# Mutating a nanobody against a molybdopterin synthase sulfur carrier subunit

Target, the molybdopterin synthase sulfur carrier subunit of a Vulcanimicrobiota bacterium: MRRISSDEAHGFPPDVWYMLEPNMKVTVRFFASHREATGCASYGADVPHGACAADVLSQLCETFPRLQPLAHNAAFAINQTQVAPASPLHDGDELAVLPPMAGG

Starting nanobody (VHH): QVQLQESGGGLVQAGGSLRLSCAASGSTSLIEGMGWYRQAPGKQREFVAISLFRDTIYAGSVKGRFTISRDNAKNTVYLQMNSLEPEDTAVYYCNVLRGDVNYWGQGTQVTVSA

Structure prediction before any mutation:
Amino acid sequence: MRRISSDEAHGFPPDVWYMLEPNMKVTVRFFASHREATGCASYGADVPHGACAADVLSQLCETFPRLQPLAHNAAFAINQTQVAPASPLHDGDELAVLPPMAGG
Amino acid sequence: QVQLQESGGGLVQAGGSLRLSCAASGSTSLIEGMGWYRQAPGKQREFVAISLFRDTIYAGSVKGRFTISRDNAKNTVYLQMNSLEPEDTAVYYCNVLRGDVNYWGQGTQVTVSA
């Protein structure tokens, strides 16, 4: 995480510098009904440090409201490996949002 | 409806290799993904691998040892299983994802002896 001092905020009010705090960059891949709901196969997301796979999808529901009914049952992969919804992301990861998978 | 025909299972020694095949027929337009699950005796069915268009996704326990591939012209998915371990013993089920619906084959037995 890169910190920005108040002097580096370029004249912004102090409470605005918080909005400049660095996020992670995650590439999100959509398939099946999730791709239909977003209209894209791939999306670059800026997410807070510490976000897990489920957090990213929750944030994207604000950007793509049609994802909302699909979010509860989504499965996830990070960098082509299936993961649990609570699995953490790191900067530069690729997150695949998948339709529900059997076998739990 | 989608019909699935699996082949390639059998008995192999630990460290060996097998290649599974699964051909889909019937209503094969709009197939999103083709893949594999497995079920060991007394355990729940677990995900192994899936090919989603040009992407592949693996369970962590098989990544690096198993390779999934797909021939879209034949609606056929393959699973190359290398460095097999006794823990890989299971019935392997072909899976097709079409319109968010999973279709299943009857399964093929893979047995890995110590």

The site spanned the target's Arg29 to Glu36, a stretch from Ala77 to Gln82, and its C-terminal segment from Glu94 onward. The nanobody's CDR2 lay against the target's Arg29, Phe31 and Gln80 to Gln82, CDR1 touched the target's Ala32, and CDR3 and the framework met the tail around the target's Pro99 to Ala102.

All structures were modelled, and each mutation's effect was inferred from the predicted interface rather than measured. Every step was compared with the parent sequence, the best design up to that point. Numbering is sequential along each chain, not by an antibody scheme, and residues are the nanobody's unless assigned to the target.

## Step 1: asparagine in place of Thr56

Asparagine at this CDR2 position raised predicted affinity and entered the parent sequence. Old and new residues alike only grazed the target's Gln80, while neighbouring Ile57 lost its packing against the target's Gln82. These contacts did not explain the gain.

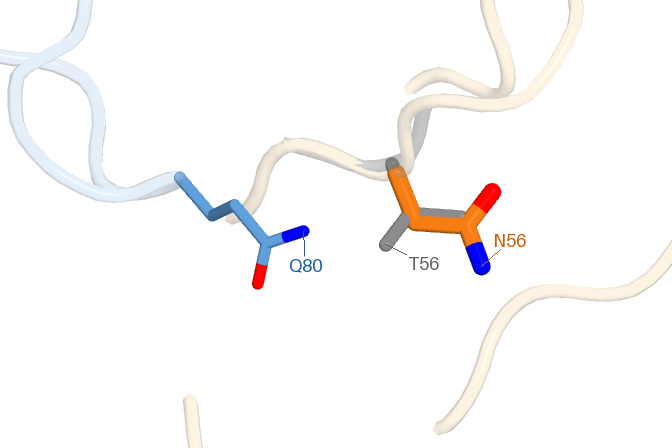
Asparagine in place of Thr56 near the target's Gln80, with the old side chain gray, the new one orange and target residues blue. These views use one predicted model apiece and draw its polar contacts as dashes; the description keeps to bonds found in a majority of the models.

## Step 2: alanine in place of Ile57

Cutting this CDR2 side chain back to alanine was predicted to be very harmful. Isoleucine had packed against the target's Ala77, Gln80 and Leu98, and the variant could not be placed reliably. A lone methyl group probably left that largely nonpolar patch unfilled.

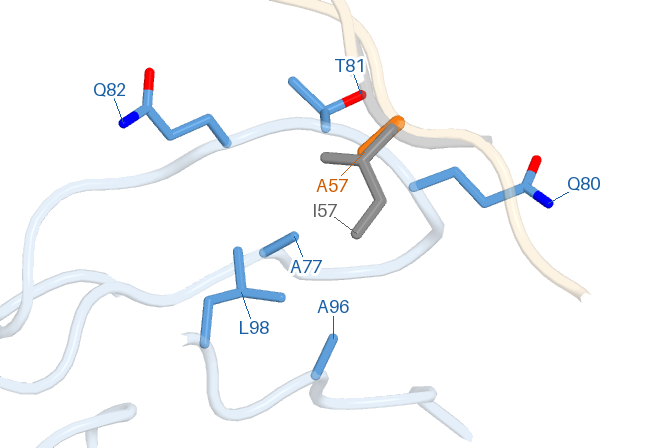
Alanine in place of Ile57, overlaid on the parent's pose, with the target's Ala77, Gln80, Gln82 and Leu98.

## Step 3: histidine in place of Tyr58

Predicted affinity fell with histidine at position 58 of CDR2. The backbone still hydrogen-bonded to the backbone of the target's Gln80 and Gln82, as it had with tyrosine. Elsewhere, Glu32 and Lys63 lost hydrogen bonds to the backbone of the target's Ala32 and Asn79, respectively. The smaller ring may have supported the surrounding structure less well.

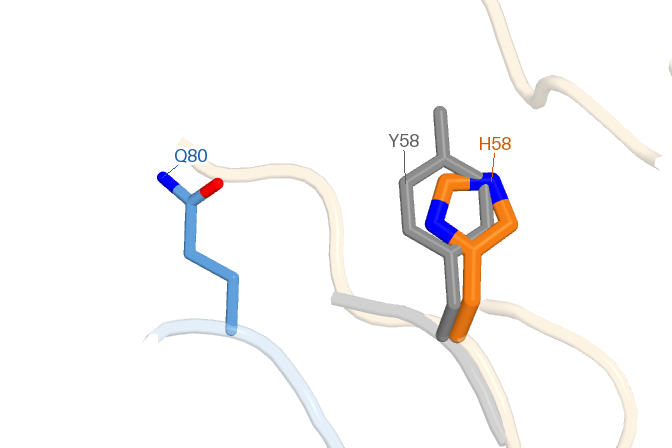
Histidine in place of Tyr58, beside the target's Gln80.

## Step 4: glutamate in place of Tyr58

With glutamate here, predicted affinity fell sharply. No dependable pose emerged to preserve the backbone pairing with the target's Gln80 and Gln82. Although that pairing involved no side-chain atoms, a flexible, charged residue may have held the backbone in position poorly.

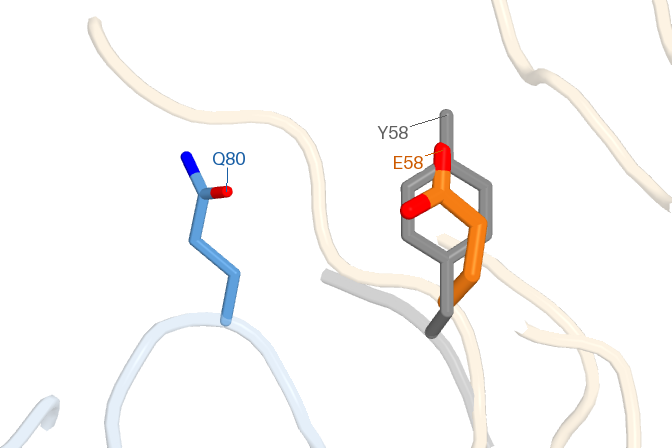
Glutamate in place of Tyr58, overlaid on the parent's pose, beside the target's Gln80.

## Step 5: valine in place of Tyr58

Valine at the same position was predicted to be strongly harmful, and the binding geometry became uncertain. Valine is hydrophobic and suits extended backbones, so those properties alone appeared insufficient. The milder loss with histidine suggested that an aromatic ring helped support the pairing with the target.

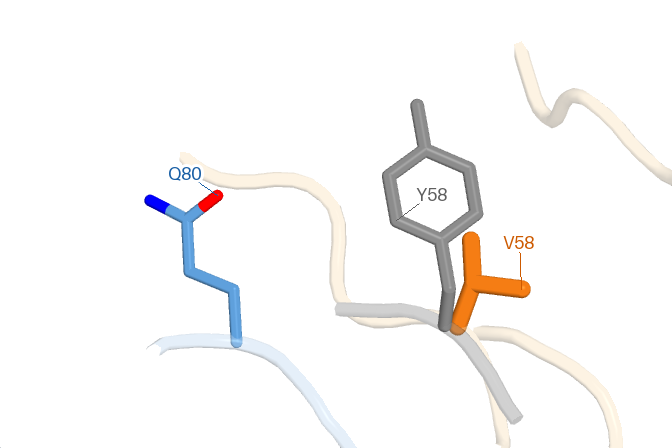
Valine in place of Tyr58, near the target's Gln80.

## Step 6: arginine in place of Asp55

Reversing this CDR2 charge caused a large fall in predicted affinity. Aspartate had formed a salt bridge with the target's Arg29 and packed on its Phe31, while lying near its like-charged Glu94. Arginine yielded no reliable pose, plausibly because it brought bulk and positive charge up against the target's Arg29.

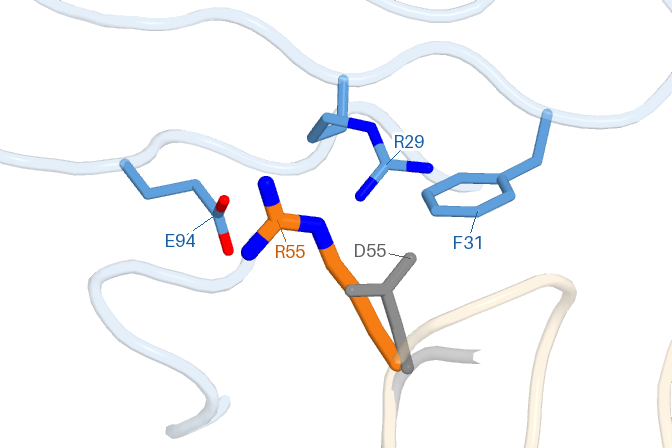
Arginine in place of Asp55, overlaid on the parent's pose, with the target's Arg29, Phe31 and Glu94.

## Step 7: threonine in place of Leu97

In CDR3, threonine at position 97 was predicted to be very harmful. Leucine had rested on the target's Pro99, whereas the variant found no convincing placement. The shorter, more polar side chain likely offered too little surface to the proline ring.

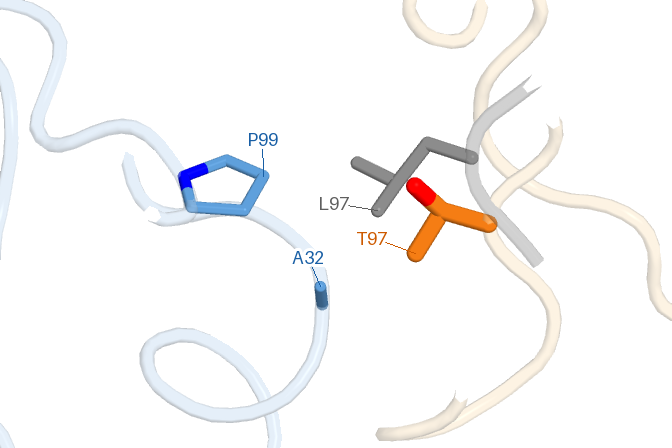
Threonine in place of Leu97, near the target's Ala32 and Pro99.

## Step 8: valine in place of Leu52

Shortening this CDR2 residue to valine lowered predicted affinity. Both side chains packed against the target's Phe31, so the contact itself survived. Valine's shorter reach may have made it less snug.

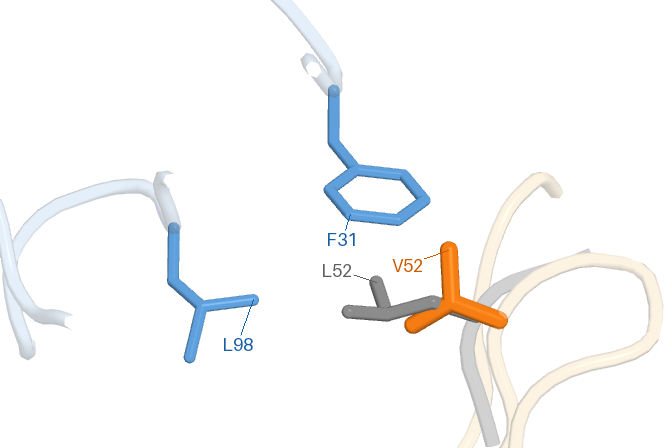
Valine in place of Leu52, with the target's Phe31 and Leu98.

## Step 9: glutamine in place of Glu32

Predicted affinity dropped steeply with glutamine at this CDR1 position. In the parent sequence, glutamate packed on the target's Ala32, hydrogen-bonded to that residue's backbone and made a salt bridge with the target's Arg35. The variant had no trustworthy pose. Because the side chains are nearly the same size, the carboxylate's charge or hydrogen-bonding pattern probably mattered.

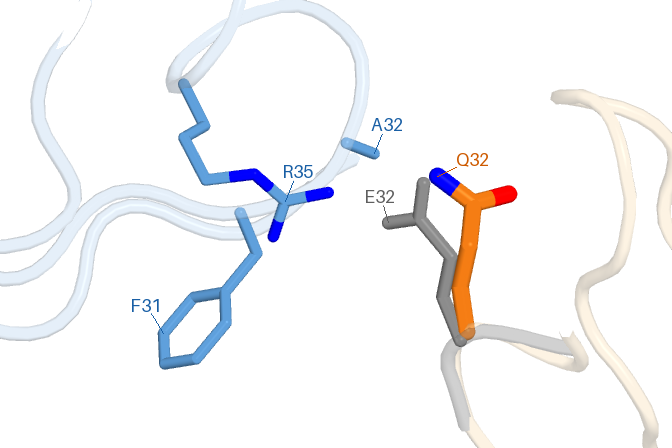
Glutamine in place of Glu32, overlaid on the parent's pose, with the target's Phe31, Ala32 and Arg35.

## Step 10: glutamine in place of Ile57

Glutamine at position 57 was predicted to do substantial harm, and the complex could not be modelled with confidence. It has ample length to replace isoleucine, but its polar amide was presumably a poor partner for the target's Ala77 and Leu98.

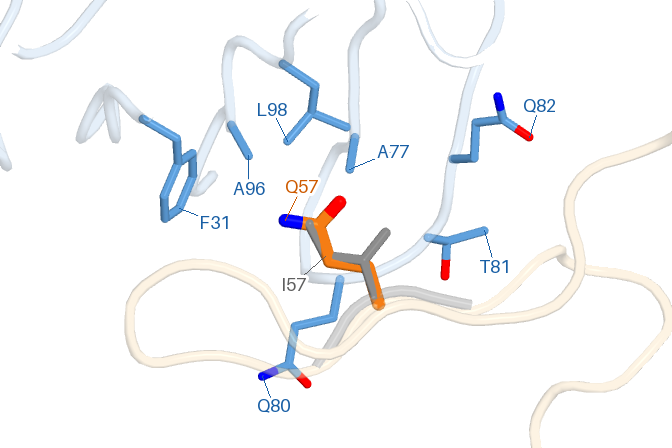
Glutamine in place of Ile57, overlaid on the parent's pose, with target residues including Ala77, Gln80, Gln82 and Leu98.

## Step 11: histidine in place of Leu97

Histidine at position 97 sent predicted affinity far down. Leucine's packing on the target's Pro99 gave way to an unresolved binding geometry. The small, polar imidazole ring may have supplied too little hydrophobic surface for that proline.

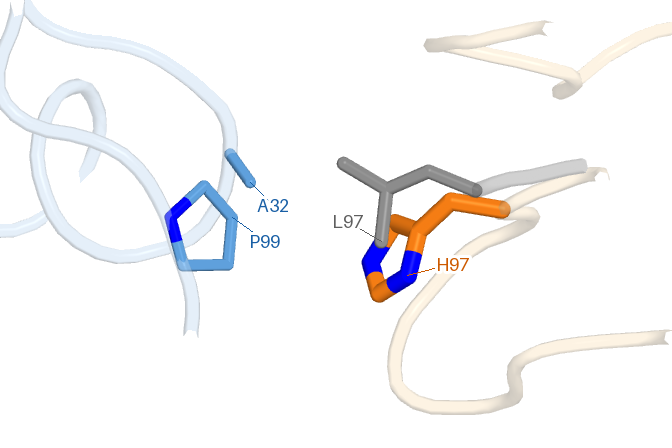
Histidine in place of Leu97, overlaid on the parent's pose, near the target's Ala32 and Pro99.

## Step 12: histidine in place of Asn102

Histidine at this CDR3 position was predicted to be helpful and was carried forward alongside Asn56. Asparagine had only brushed the target's Pro100. Histidine hydrogen-bonded to that proline's backbone and packed against the target's Met101 and Ala102. A ring offering both a polar nitrogen and a flat face seemed well suited to this tail.

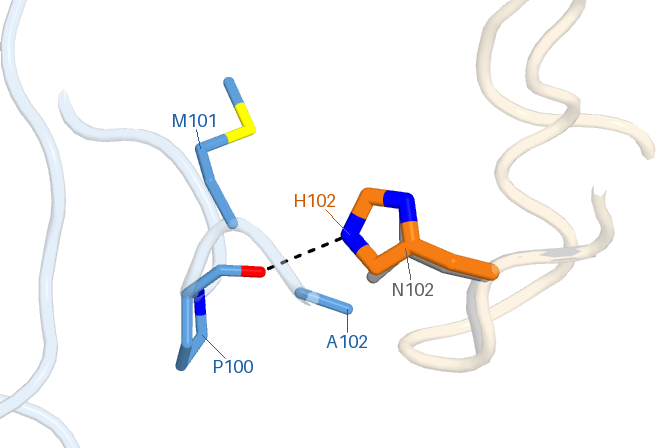
Histidine in place of Asn102, with the target's Pro100, Met101 and Ala102.

## Step 13: tyrosine in place of Phe53

Adding a hydroxyl to this CDR2 ring left predicted affinity about level, and the mutation was not kept. Phenylalanine had made no consistent contact with the target. Tyrosine packed on the target's Phe31, but Glu32 lost its hydrogen bond to the backbone of the target's Ala32, and the changes may have offset each other.

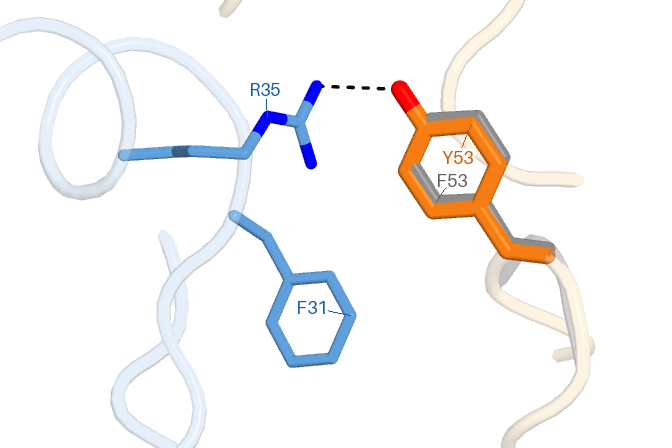
Tyrosine in place of Phe53, with the target's Phe31 and Arg35.

## Step 14: glutamine in place of Glu32, with His102 present

Retested in the updated parent sequence, glutamine at position 32 was again predicted to be very harmful. Glutamate had still engaged the target's Ala32 and Arg35, and the neutral amide again gave no credible pose. The added grip of His102 on the tail apparently could not compensate.

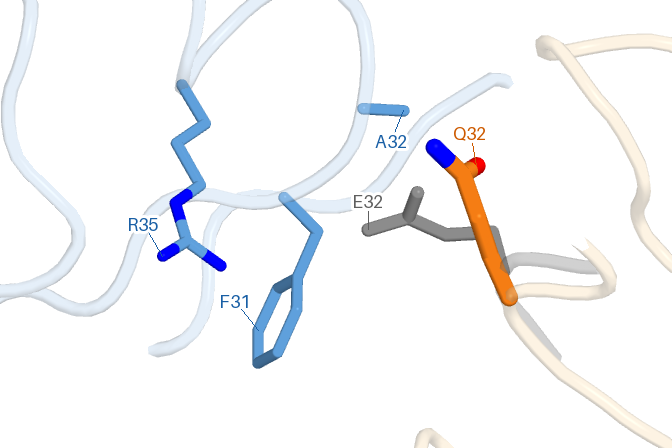
Glutamine in place of Glu32, with the target's Phe31, Ala32 and Arg35.

## Step 15: tyrosine in place of Leu97

Predicted affinity rose with tyrosine at position 97, which joined the parent sequence. Like leucine, it packed on the target's Pro99, and Leu52 now reached that proline too. Aromatic faces often stack well on proline, and tyrosine offers more nonpolar surface than threonine or histidine, which could account for the gain.

The improvement came despite losses. Glu32 gave up its hydrogen bond to the target's Ala32 and its salt bridge with the target's Arg35, and Asp100 lost a hydrogen bond to the backbone of the target's Ser33. Those bonds therefore seemed dispensable in this background.

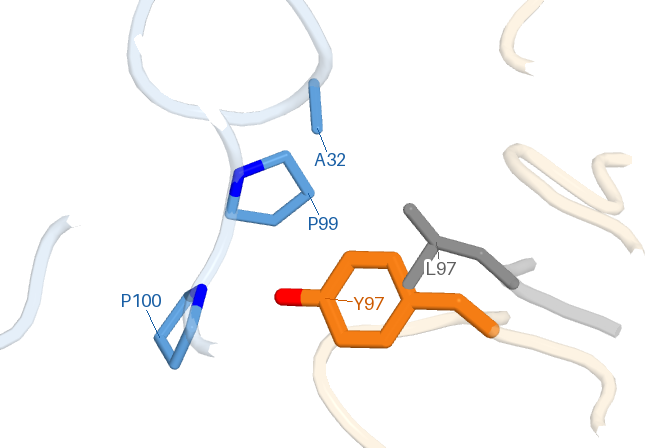
Tyrosine in place of Leu97, with the target's Ala32, Pro99 and Pro100.

## Step 16: aspartate in place of Phe53

Aspartate at position 53 was predicted to be helpful and was retained. Phenylalanine had made only glancing contact with the target's Arg35, whereas aspartate formed a salt bridge with it and packed on the target's Phe31. Tyrosine had also reached that phenylalanine without a net gain, so the charge was the likelier cause. It supplied the acidic partner that the target's Arg35 had lost in the previous step.

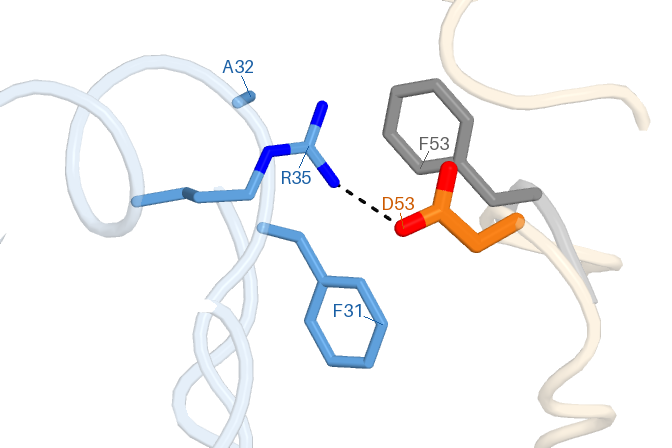
Aspartate in place of Phe53, with the target's Phe31, Ala32 and Arg35.

## Step 17: glutamate in place of Ile57

A large fall in predicted affinity followed when glutamate took position 57. In this parent sequence, isoleucine packed against the target's Ala77, Gln80, Gln82 and Leu98. Glutamate kept only the alanine and leucine contacts, although Asn56 gained a backbone hydrogen bond to the target's Gln80. Reduced packing and a charge against nonpolar residues probably outweighed that bond.

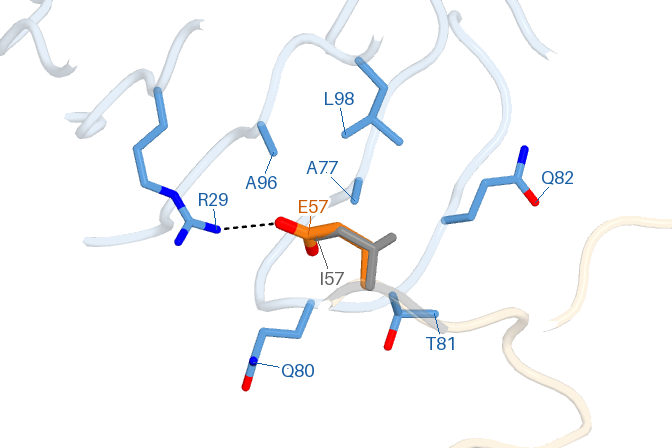
Glutamate in place of Ile57, with target residues including Ala77, Gln80, Gln82 and Leu98.

## Step 18: serine in place of Leu52

Serine at position 52 was predicted to be severely harmful. Leucine had spanned the target's Phe31 and Pro99, but serine touched only the phenylalanine, and the nanobody shifted. Framework Tyr37 traded its hydrogen bond and packing with the target's Ala102 for contact with the target's Met101, and Phe47 reached the target's Leu98. Glu32 exchanged packing on the target's Ala32 for a hydrogen bond to its backbone. Together with the valine result, this suggested that leucine's hydrophobic bulk helped seat the nanobody.

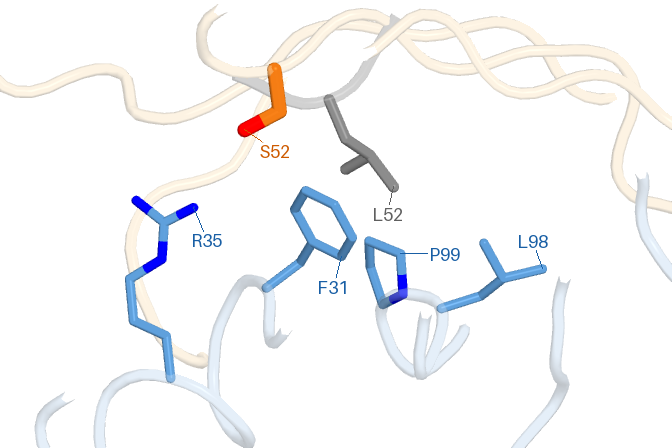
Serine in place of Leu52, with the target's Phe31, Arg35, Leu98 and Pro99.

## Step 19: serine in place of Asp55

Serine at position 55 was predicted to be harmless but no improvement, so aspartate stayed. Packing on the target's Phe31 persisted, while both the salt bridge with its Arg29 and the like-charge encounter with its Glu94 disappeared. Attraction and repulsion may have roughly cancelled. Arginine's earlier penalty thus probably reflected its own charge or size more than the missing salt bridge.

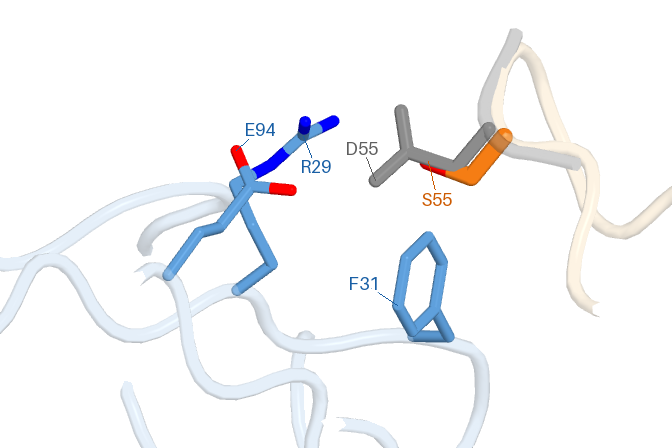
Serine in place of Asp55, with the target's Arg29, Phe31 and Glu94.

## The final design and the target's preferences

The best design emerged from step 16 and carried Asp53, Asn56, Tyr97 and His102. Its interface was modelled with confidence, and its predicted affinity was far above that of the starting nanobody.

Final sequence: QVQLQESGGGLVQAGGSLRLSCAASGSTSLIEGMGWYRQAPGKQREFVAISLDRDNIYAGSVKGRFTISRDNAKNTVYLQMNSLEPEDTAVYYCNVYRGDVHYWGQGTQVTVSA

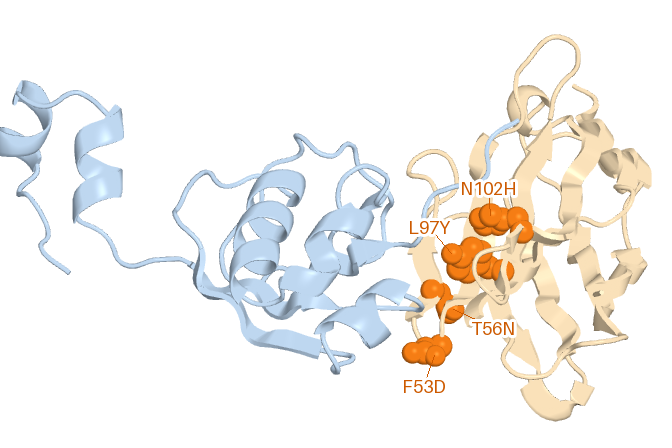
The final complex, with the target pale blue, the nanobody pale orange and the side chains that differ from the start as orange spheres.

The predictions favored substantial hydrophobic side chains at the core: Ile57 against the target's Ala77 and Leu98, Leu52 across its Phe31 and Pro99, and Tyr97 on that same proline. Tyr58 was preferred where the backbone paired with the target's Gln80 and Gln82. Along the target's tail, His102 offered both packing and a hydrogen bond, with support from the untested framework residues Tyr37, Phe47 and Trp104. Asn56 was favored for no evident reason.

Among charged positions, the predictions favored aspartate at 53, facing the target's Arg35, and accepted either aspartate or serine at 55, near its Arg29 and Glu94. Glu32 was preferred to glutamine, though that comparison preceded the loss of its salt bridge, and it ended near the target's like-charged Glu36. The changes to avoid, as modelled, were smaller or polar residues at 52 and 57, threonine or histidine at 97, arginine at 55, and replacements for Tyr58, especially those without an aromatic ring.